# Designing a minibinder for Vacuolar protein-sorting-associated protein 24

The starting design is a 65-residue minibinder that lays its first and third helices against Vacuolar protein-sorting-associated protein 24 from Mucoromycota. Nothing here is measured in a lab: structures and outcomes alike are computed predictions.

Target sequence: MASTIKSSYESIQRFFGKQTPEEMVRKWRLEINSQQRALDRQKRNIETEEKKVHLSIKQIAKKGDIKTCKMLAKELVRSRRQKDRIVTSKAQLNSISMQLQHQLCMKKKKKRLWVLGAIVLFTLSHG

Starting design: SAQKLAIRLMREFAREIADDDPEEARELFRLLDEADRRVDRGENVALMLAAIYGRIVEWYNAQDQ

In silico complex, binder last:
Amino acid sequence: MASTIKSSYESIQRFFGKQTPEEMVRKWRLEINSQQRALDRQKRNIETEEKKVHLSIKQIAKKGDIKTCKMLAKELVRSRRQKDRIVTSKAQLNSISMQLQHQLCMKKKKKRLWVLGAIVLFTLSHG
Amino acid sequence: SAQKLAIRLMREFAREIADDDPEEARELFRLLDEADRRVDRGENVALMLAAIYGRIVEWYNAQDQ
């Protein structure tokens, strides 16, 4: 446990080396944008599958197979919940981007908070 | 791991916040406990940790007013 944490800390220190606060904020914004694009791709994939399920429901409803329609409707509810989580994640990423810009303007009021930010950015980049 | 390190450090911030805002600290601990459980299950919690980090930063930014 302790040796694993020390190893992780050393990897994070190498990743951030002699980074200025401005360079770290820039890396944060690049990583946030990358995560935003990945979430957008996931959402589009879900929407494509939802369209197929909607068409299936229409065809099966014409046949009167109510049991299968109910099953497919449950899949659409689950799919909507997945999209809601993506929307929430995107909003949270946007909020972080704005807060980091604010933190830079205030110029290191809390060095400990900056260190935490570096660790979180490392997990995003290597996760 | 880096995720476990982040969770440990975030708990320290939550304890500090608890002195001034126990309700916010309670919510942070709840989120950190869930993140910790997901890491133990092998899940990647990087986005969740980013969200918790943003919440902590927002709290400290609000104290500067």
């Amino acid at each position: 446990m302790a040796s694993t944490i020390k190893s992780s800390y050393e990897s994070i220190q190498r990743f951030f080396g002699k980074q200025t606060p401005e360079e770290m904020v820039r890396k944060w914004r690049l990583e946030i944008n990358s995560q935003q694009r990945a979430l957008d791709r996931q959402k589009r994939n879900i929407e494509t599958e939802e369209k197929k399920v909607h068409l299936s429901i229409k065809q099966i409803a014409k046949k009167g197979d109510i049991k299968t329609c109910k099953m497919l409707a449950k899949e659409l509810v689950r799919s909507r919940r997945q999209k809601d989580r993506i929307v929430t994640s995107k909003a949270q990423l946007n909020s972080i981007s704005m807060q980091l810009q604010h933190q830079l303007c205030m110029k290191k009021k809390k060095k400990r908070l900056w260190v935490l930010g570096a660790i979180v950015l490392f997990t995003l980049s290597h996760g | 791991s880096a995720q476990k390190l982040a969770i440990r450090l975030m708990r320290e911030f939550a304890r500090e916040i608890a002195d001034d805002d126990p309700e916010e600290a309670r919510e942070l601990f709840r989120l950190l406990d869930e993140a910790d459980r997901r890491v133990d299950r092998g899940e990647n919690v990087a986005l969740m940790l980013a969200a918790i980090y943003g919440r902590i930063v927002e709290w400290y930014n609000a104290q500067d007013q």

Binder helix 1 follows a target helix from Arg112 to Thr123. Helix 3 touches the same stretch and reaches across to the target's Trp28, Leu93 and Gln99.

Each mutant is built on the running best, initially the starting design, and compared with it. Edited residues belong to the binder, and the residues they touch belong to the target.

## Around the target's Thr123 and Leu124

Problem: In helix 3, Ala46 rests on Thr123 and Leu124, and Leu47 on Leu93. What do A46Y and L47I do?

Solution: The mutant is expected to be a far weaker binder. It has no reliable placement on the target. Tyrosine may be too bulky for the alanine's space, though isoleucine could also contribute.

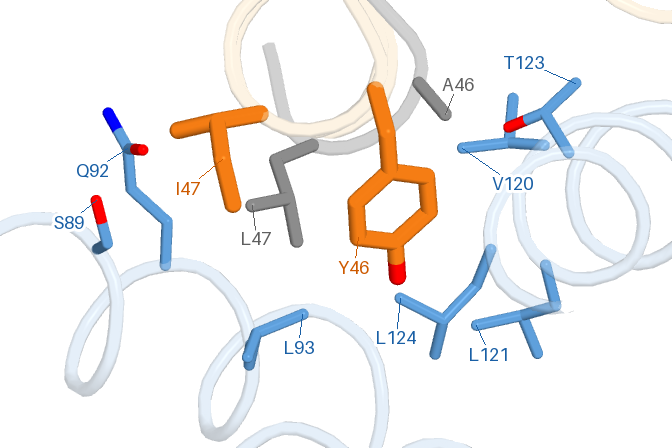
A46Y and L47I near the target's Leu93, Thr123 and Leu124, with old side chains gray, new ones orange and target residues blue. Each close-up shows one of several predicted models, with close polar atoms joined by dashes; the text goes by what most predictions agree on, which may be fewer bonds.

Problem: Glu16 in helix 1 forms a salt bridge with Arg112, and Ala50 in helix 3 touches Leu124. How does E16K with A50M fare?

Solution: A much weaker binder is expected, with no dependable pose. Lysine would bring positive charge against Arg112, and methionine may crowd Leu124.

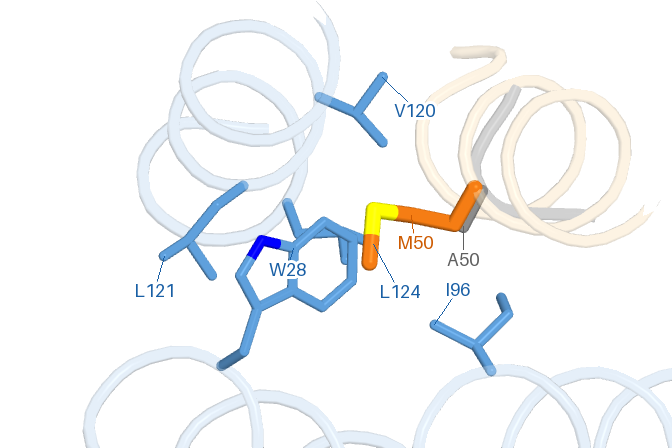
A50M, overlaid on the earlier pose, with the target's Trp28, Ile96 and Leu124.

Problem: Ala2 in helix 1 touches Phe122. Tyr53 in helix 3 lies against Trp28, Leu116, Gly117 and Val120 and hydrogen-bonds to the Leu113 backbone. What follows from A2I and Y53F?

Solution: This mutant is expected to be a far stronger binder and becomes the running best. Ile2 adds Ser8, Ile12 and Thr123 to its contacts. Phe53 gives up the hydrogen bond but gains Ile96 and Leu100. Both edits plausibly bury more nonpolar surface, and their shares cannot be separated.

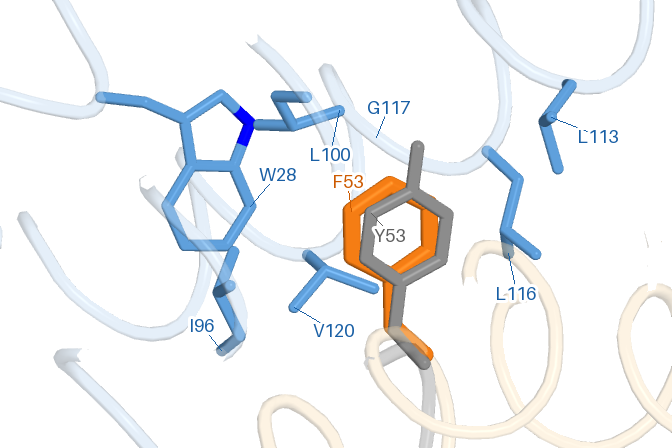
Y53F among the target's Trp28, Ile96, Leu100, Leu116 and Val120.

## Along binder helix 3

Problem: Phe53 occupies that hydrophobic pocket, while Leu5 in helix 1 touches the target's Tyr9 and Ile119. What happens with L5Y and F53P?

Solution: Expect a far weaker binder, whose position is uncertain. Proline removes the aromatic ring and tends to break helices, making it the likelier cause.

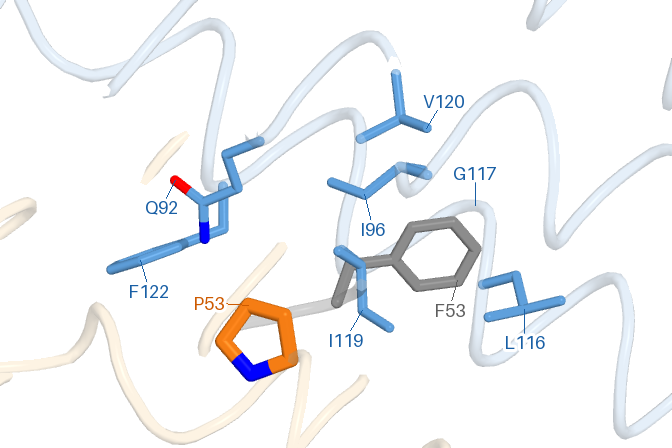
F53P near the target's Ile96, Leu116 and Val120.

Problem: Ala46 sits against Thr123 and Leu124, and Gly54 only grazes Ile96 and Gln99. What is the effect of A46T and G54W?

Solution: The mutant is expected to bind far more weakly. No convincing complex emerges. Both sites may lie too close to the target for larger side chains, especially tryptophan.

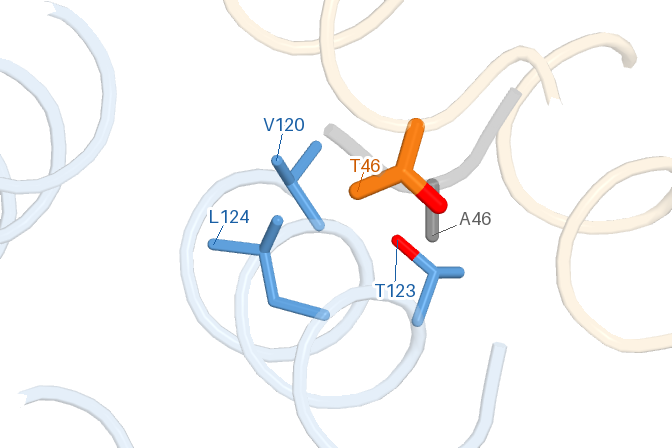
A46T beside the target's Val120, Thr123 and Leu124.

Problem: Phe13 in helix 1 covers Arg112, Leu113 and Leu116, and Ala51 meets Gln92. How do F13D and A51E compare?

Solution: They yield what is expected to be a much weaker binder, lacking a trustworthy pose. Aspartate probably suits the two leucines poorly, and glutamate adds bulk and charge beside Gln92.

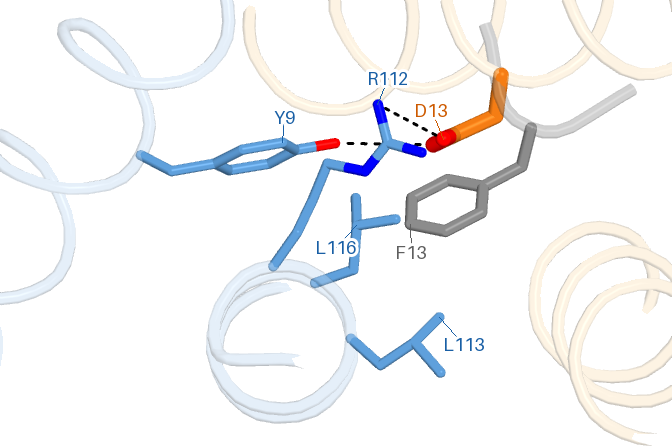
F13D with the target's Arg112, Leu113 and Leu116.

Problem: Ala50 touches Leu124, and Asp64, at the end of helix 3, touches Lys108. What comes of A50L and D64L?

Solution: A far weaker binder is expected. Leu50 reaches Trp28, Leu93, Ile96 and Val120 as well as Leu124, but Leu64 makes no lasting contact, and binder residues 47, 51 and 58 lose contacts. Leu50 may wedge the helix away, so more contacts at one site need not help.

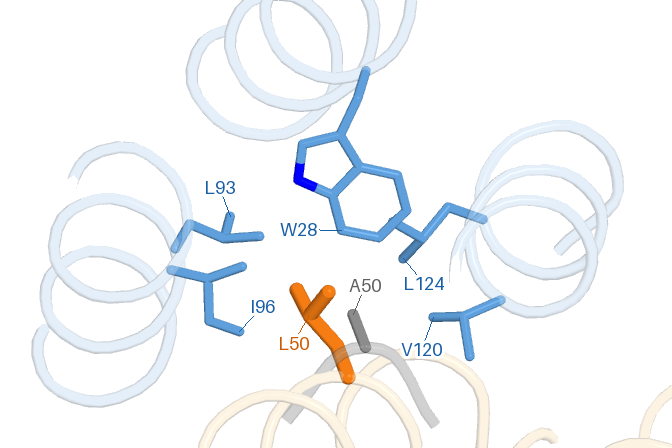
A50L among the target's Trp28, Leu93, Ile96, Val120 and Leu124.

Problem: With Ala46 on Thr123 and Leu124, and Phe53 in the Trp28 pocket, what do A46Q and F53Y do?

Solution: This one is expected to be a far weaker binder. It cannot be placed with confidence. The starting design does dock with Tyr53, so suspicion falls partly on glutamine, which may overfill position 46.

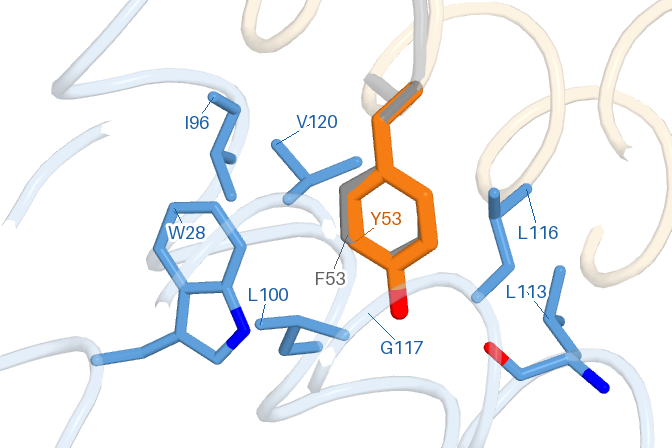
F53Y, overlaid on the earlier pose, with the target's Trp28, Ile96 and Leu113.

Problem: Ala51 contacts Gln92, and Ile56 brushes Leu113 and Leu116. What results from A51S and I56E?

Solution: The expectation is a much weaker binder with no settled pose. Glutamate beside two leucines may be costly to bury, and serine favors helices less than alanine does.

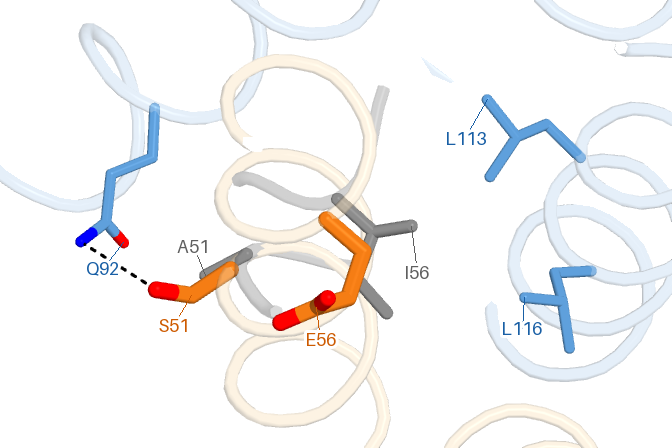
A51S and I56E near the target's Gln92, Leu113 and Leu116.

## Helix 1 and the flanks of helix 3

Problem: In helix 1, Gln3 lies on Thr123, and Arg8 hardly reaches the target's Ile5. How does Q3L with R8W fare?

Solution: The mutant is expected to be a stronger binder, and both edits pass into the running best. Leu3 keeps Thr123, while Trp8 settles against the target's Ile5 and Tyr9. The binder's Leu5 and Leu9 also gain the target's Ile12 and Tyr9, respectively. The pair probably extends the hydrophobic interface along the target's N-terminal helix.

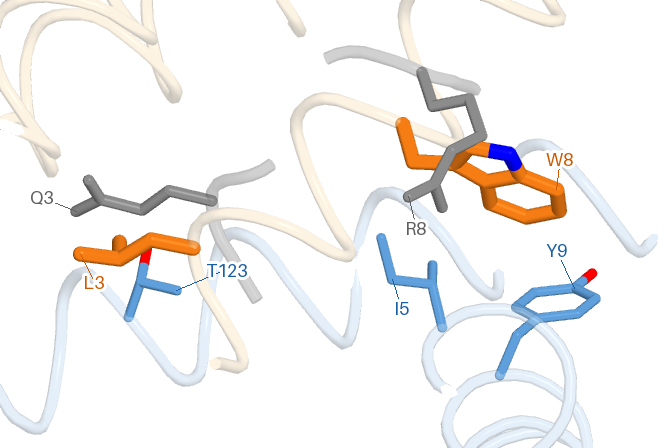
R8W and Q3L with the target's Ile5, Tyr9 and Thr123.

Problem: Met10 in helix 1 rests on Leu116, and Glu58 in helix 3 on Gln99. What do M10S and E58F change?

Solution: A weaker binder is expected. Phe58 still meets Gln99, but Ser10 scarcely reaches Leu116, and the binder's Phe53 loses Val120. Serine may be too short and polar to cover this patch.

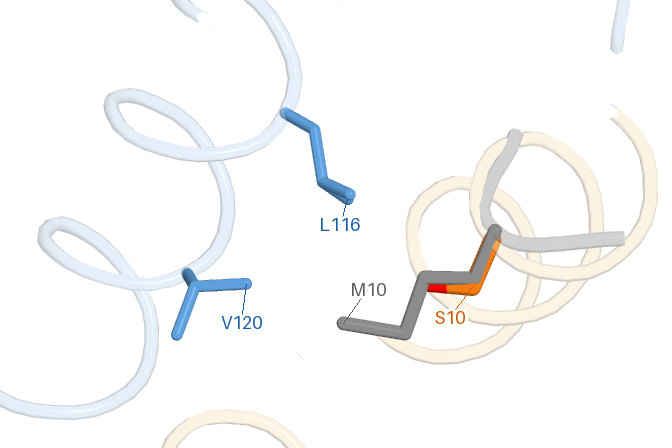
M10S near the target's Leu116 and Val120.

Problem: Phe29 in helix 2 has no regular target contact, and Leu47 touches Leu93 and Leu124. What about F29L and L47M?

Solution: Expected binding is about the same, so the running best stays. Leu29 remains off the interface, and Met47 keeps Leu93 while trading Leu124 for Ser89. One flexible nonpolar side chain seems able to replace another here.

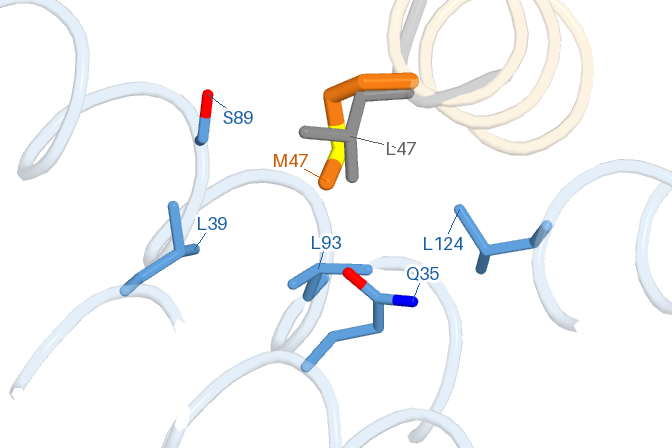
L47M with the target's Ser89, Leu93 and Leu124.

Problem: Met10 touches Leu116, and Leu47 touches Leu93 and Leu124. What happens when M10S and L47M are combined?

Solution: The combination is expected to be a far weaker binder. Met47 again meets Ser89 and Leu93, Ser10 nearly loses Leu116, and the binder's Phe53 again leaves Val120. Since L47M is tolerated alongside F29L, M10S is the main suspect, though the contacts do not explain the steeper drop.

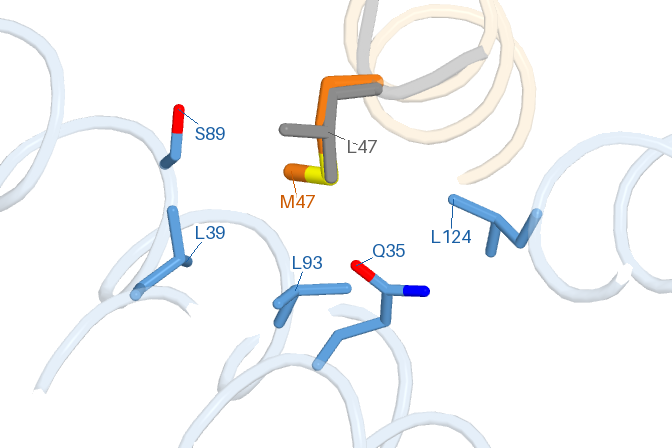
L47M near the target's Leu39, Ser89 and Leu93.

## Around the target's Leu116

Problem: The binder's Leu5 lies against the target's Tyr9, Ile12 and Ile119, and Met10 against Leu116. What do L5I and M10R do?

Solution: Expect a much weaker binder, without a credible pose. Arginine would put a charge on a nonpolar patch, and isoleucine's earlier branching may fit poorly.

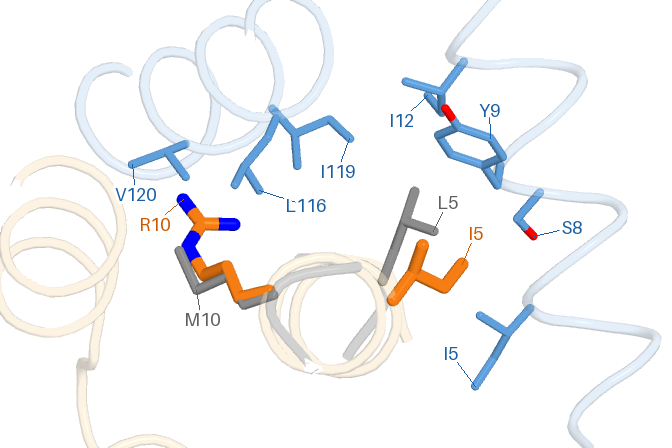
L5I and M10R, overlaid on the earlier pose, with the target's Tyr9, Ile12, Leu116 and Ile119.

Problem: The binder's Leu9 touches the target's Tyr9 and Leu116, and Glu58 touches Gln99. How do L9F and E58M fare?

Solution: This mutant is expected to be a weaker binder. Phe9 adds Arg112, Val115 and Ile119, Met58 keeps Gln99, and the binder's Val57 loses Gln103. The contacts offer no clear explanation, although a nonpolar residue 58 may suit its glutamine neighbor less well.

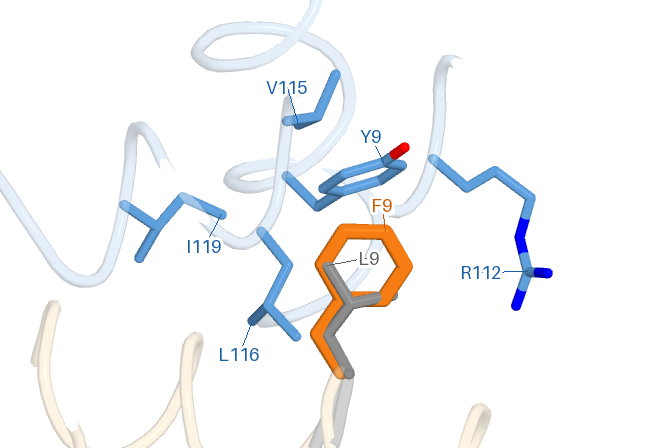
L9F among the target's Tyr9, Arg112, Val115, Leu116 and Ile119.

Problem: Met10 contacts Leu116, which also lines the pocket holding Phe53. What follows from M10Y and F53D?

Solution: A far weaker binder is expected, and its placement is unresolved. Aspartate would bury a charge in a hydrophobic pocket, which probably obscures any effect of Tyr10.

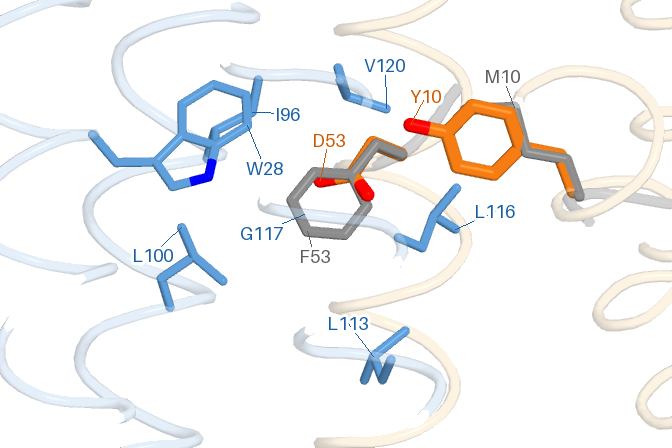
F53D and M10Y, overlaid on the earlier pose, with the target's Trp28, Ile96, Leu116 and Val120.

Problem: Phe13 lies across Lys110, Arg112, Leu113 and Leu116, and Glu16 forms salt bridges with Lys110 and Arg112. What do F13M and E16R do?

Solution: The mutant is expected to be a far weaker binder. No reliable arrangement appears. Arginine probably turns attraction into repulsion, and methionine lacks the ring's broad face.

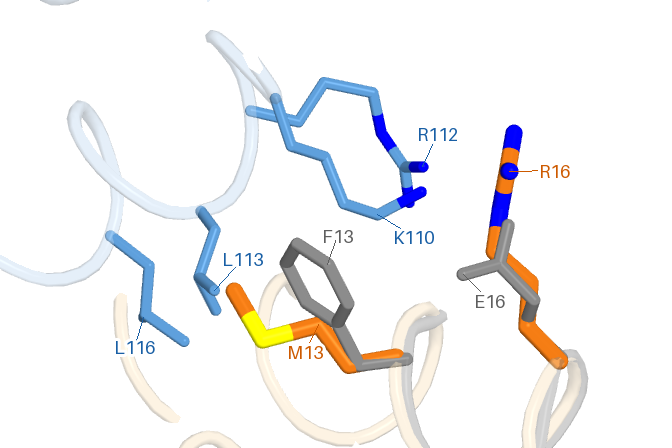
F13M and E16R, overlaid on the earlier pose, with the target's Lys110, Arg112, Leu113 and Leu116.

## What the target wants

The overall best carries A2I, Q3L, R8W and Y53F. It has a confidently predicted interface and is expected to be a far stronger binder than the starting design.

Final design: SILKLAIWLMREFAREIADDDPEEARELFRLLDEADRRVDRGENVALMLAAIFGRIVEWYNAQDQ

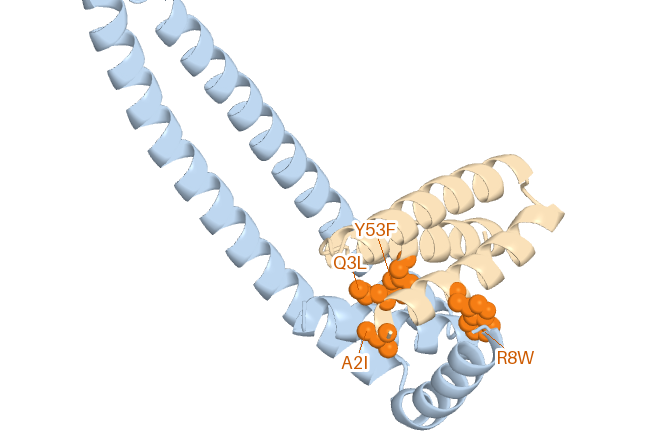
The whole final complex, with the target pale blue, the binder pale orange and side chains that differ from the start as orange spheres.

Because the edits come in pairs, preferences at single positions are inferences. The predictions favor a hydrophobic center, with the binder's Phe53 in the pocket formed by the target's Trp28, Ile96, Leu100, Leu116 and Val120, and its Met10 and Phe13 on the target's Leu116. They also favor nonpolar binder residues at 2, 3, 5 and 8, covering the target's Ile5, Tyr9, Ile12, Ile119 and Thr123.

On helix 3, binder positions 46, 50, 51 and 54 appear to need small residues, while 47 accepts leucine or methionine. At the edges, the predictions favor keeping the binder's Glu16 by the target's Lys110 and Arg112, Asp64 by Lys108, and Glu58 by Gln99. They disfavor positive charge at binder position 16, charged residues at 10, 13, 53 or 56, serine at 10, and proline within helix 3.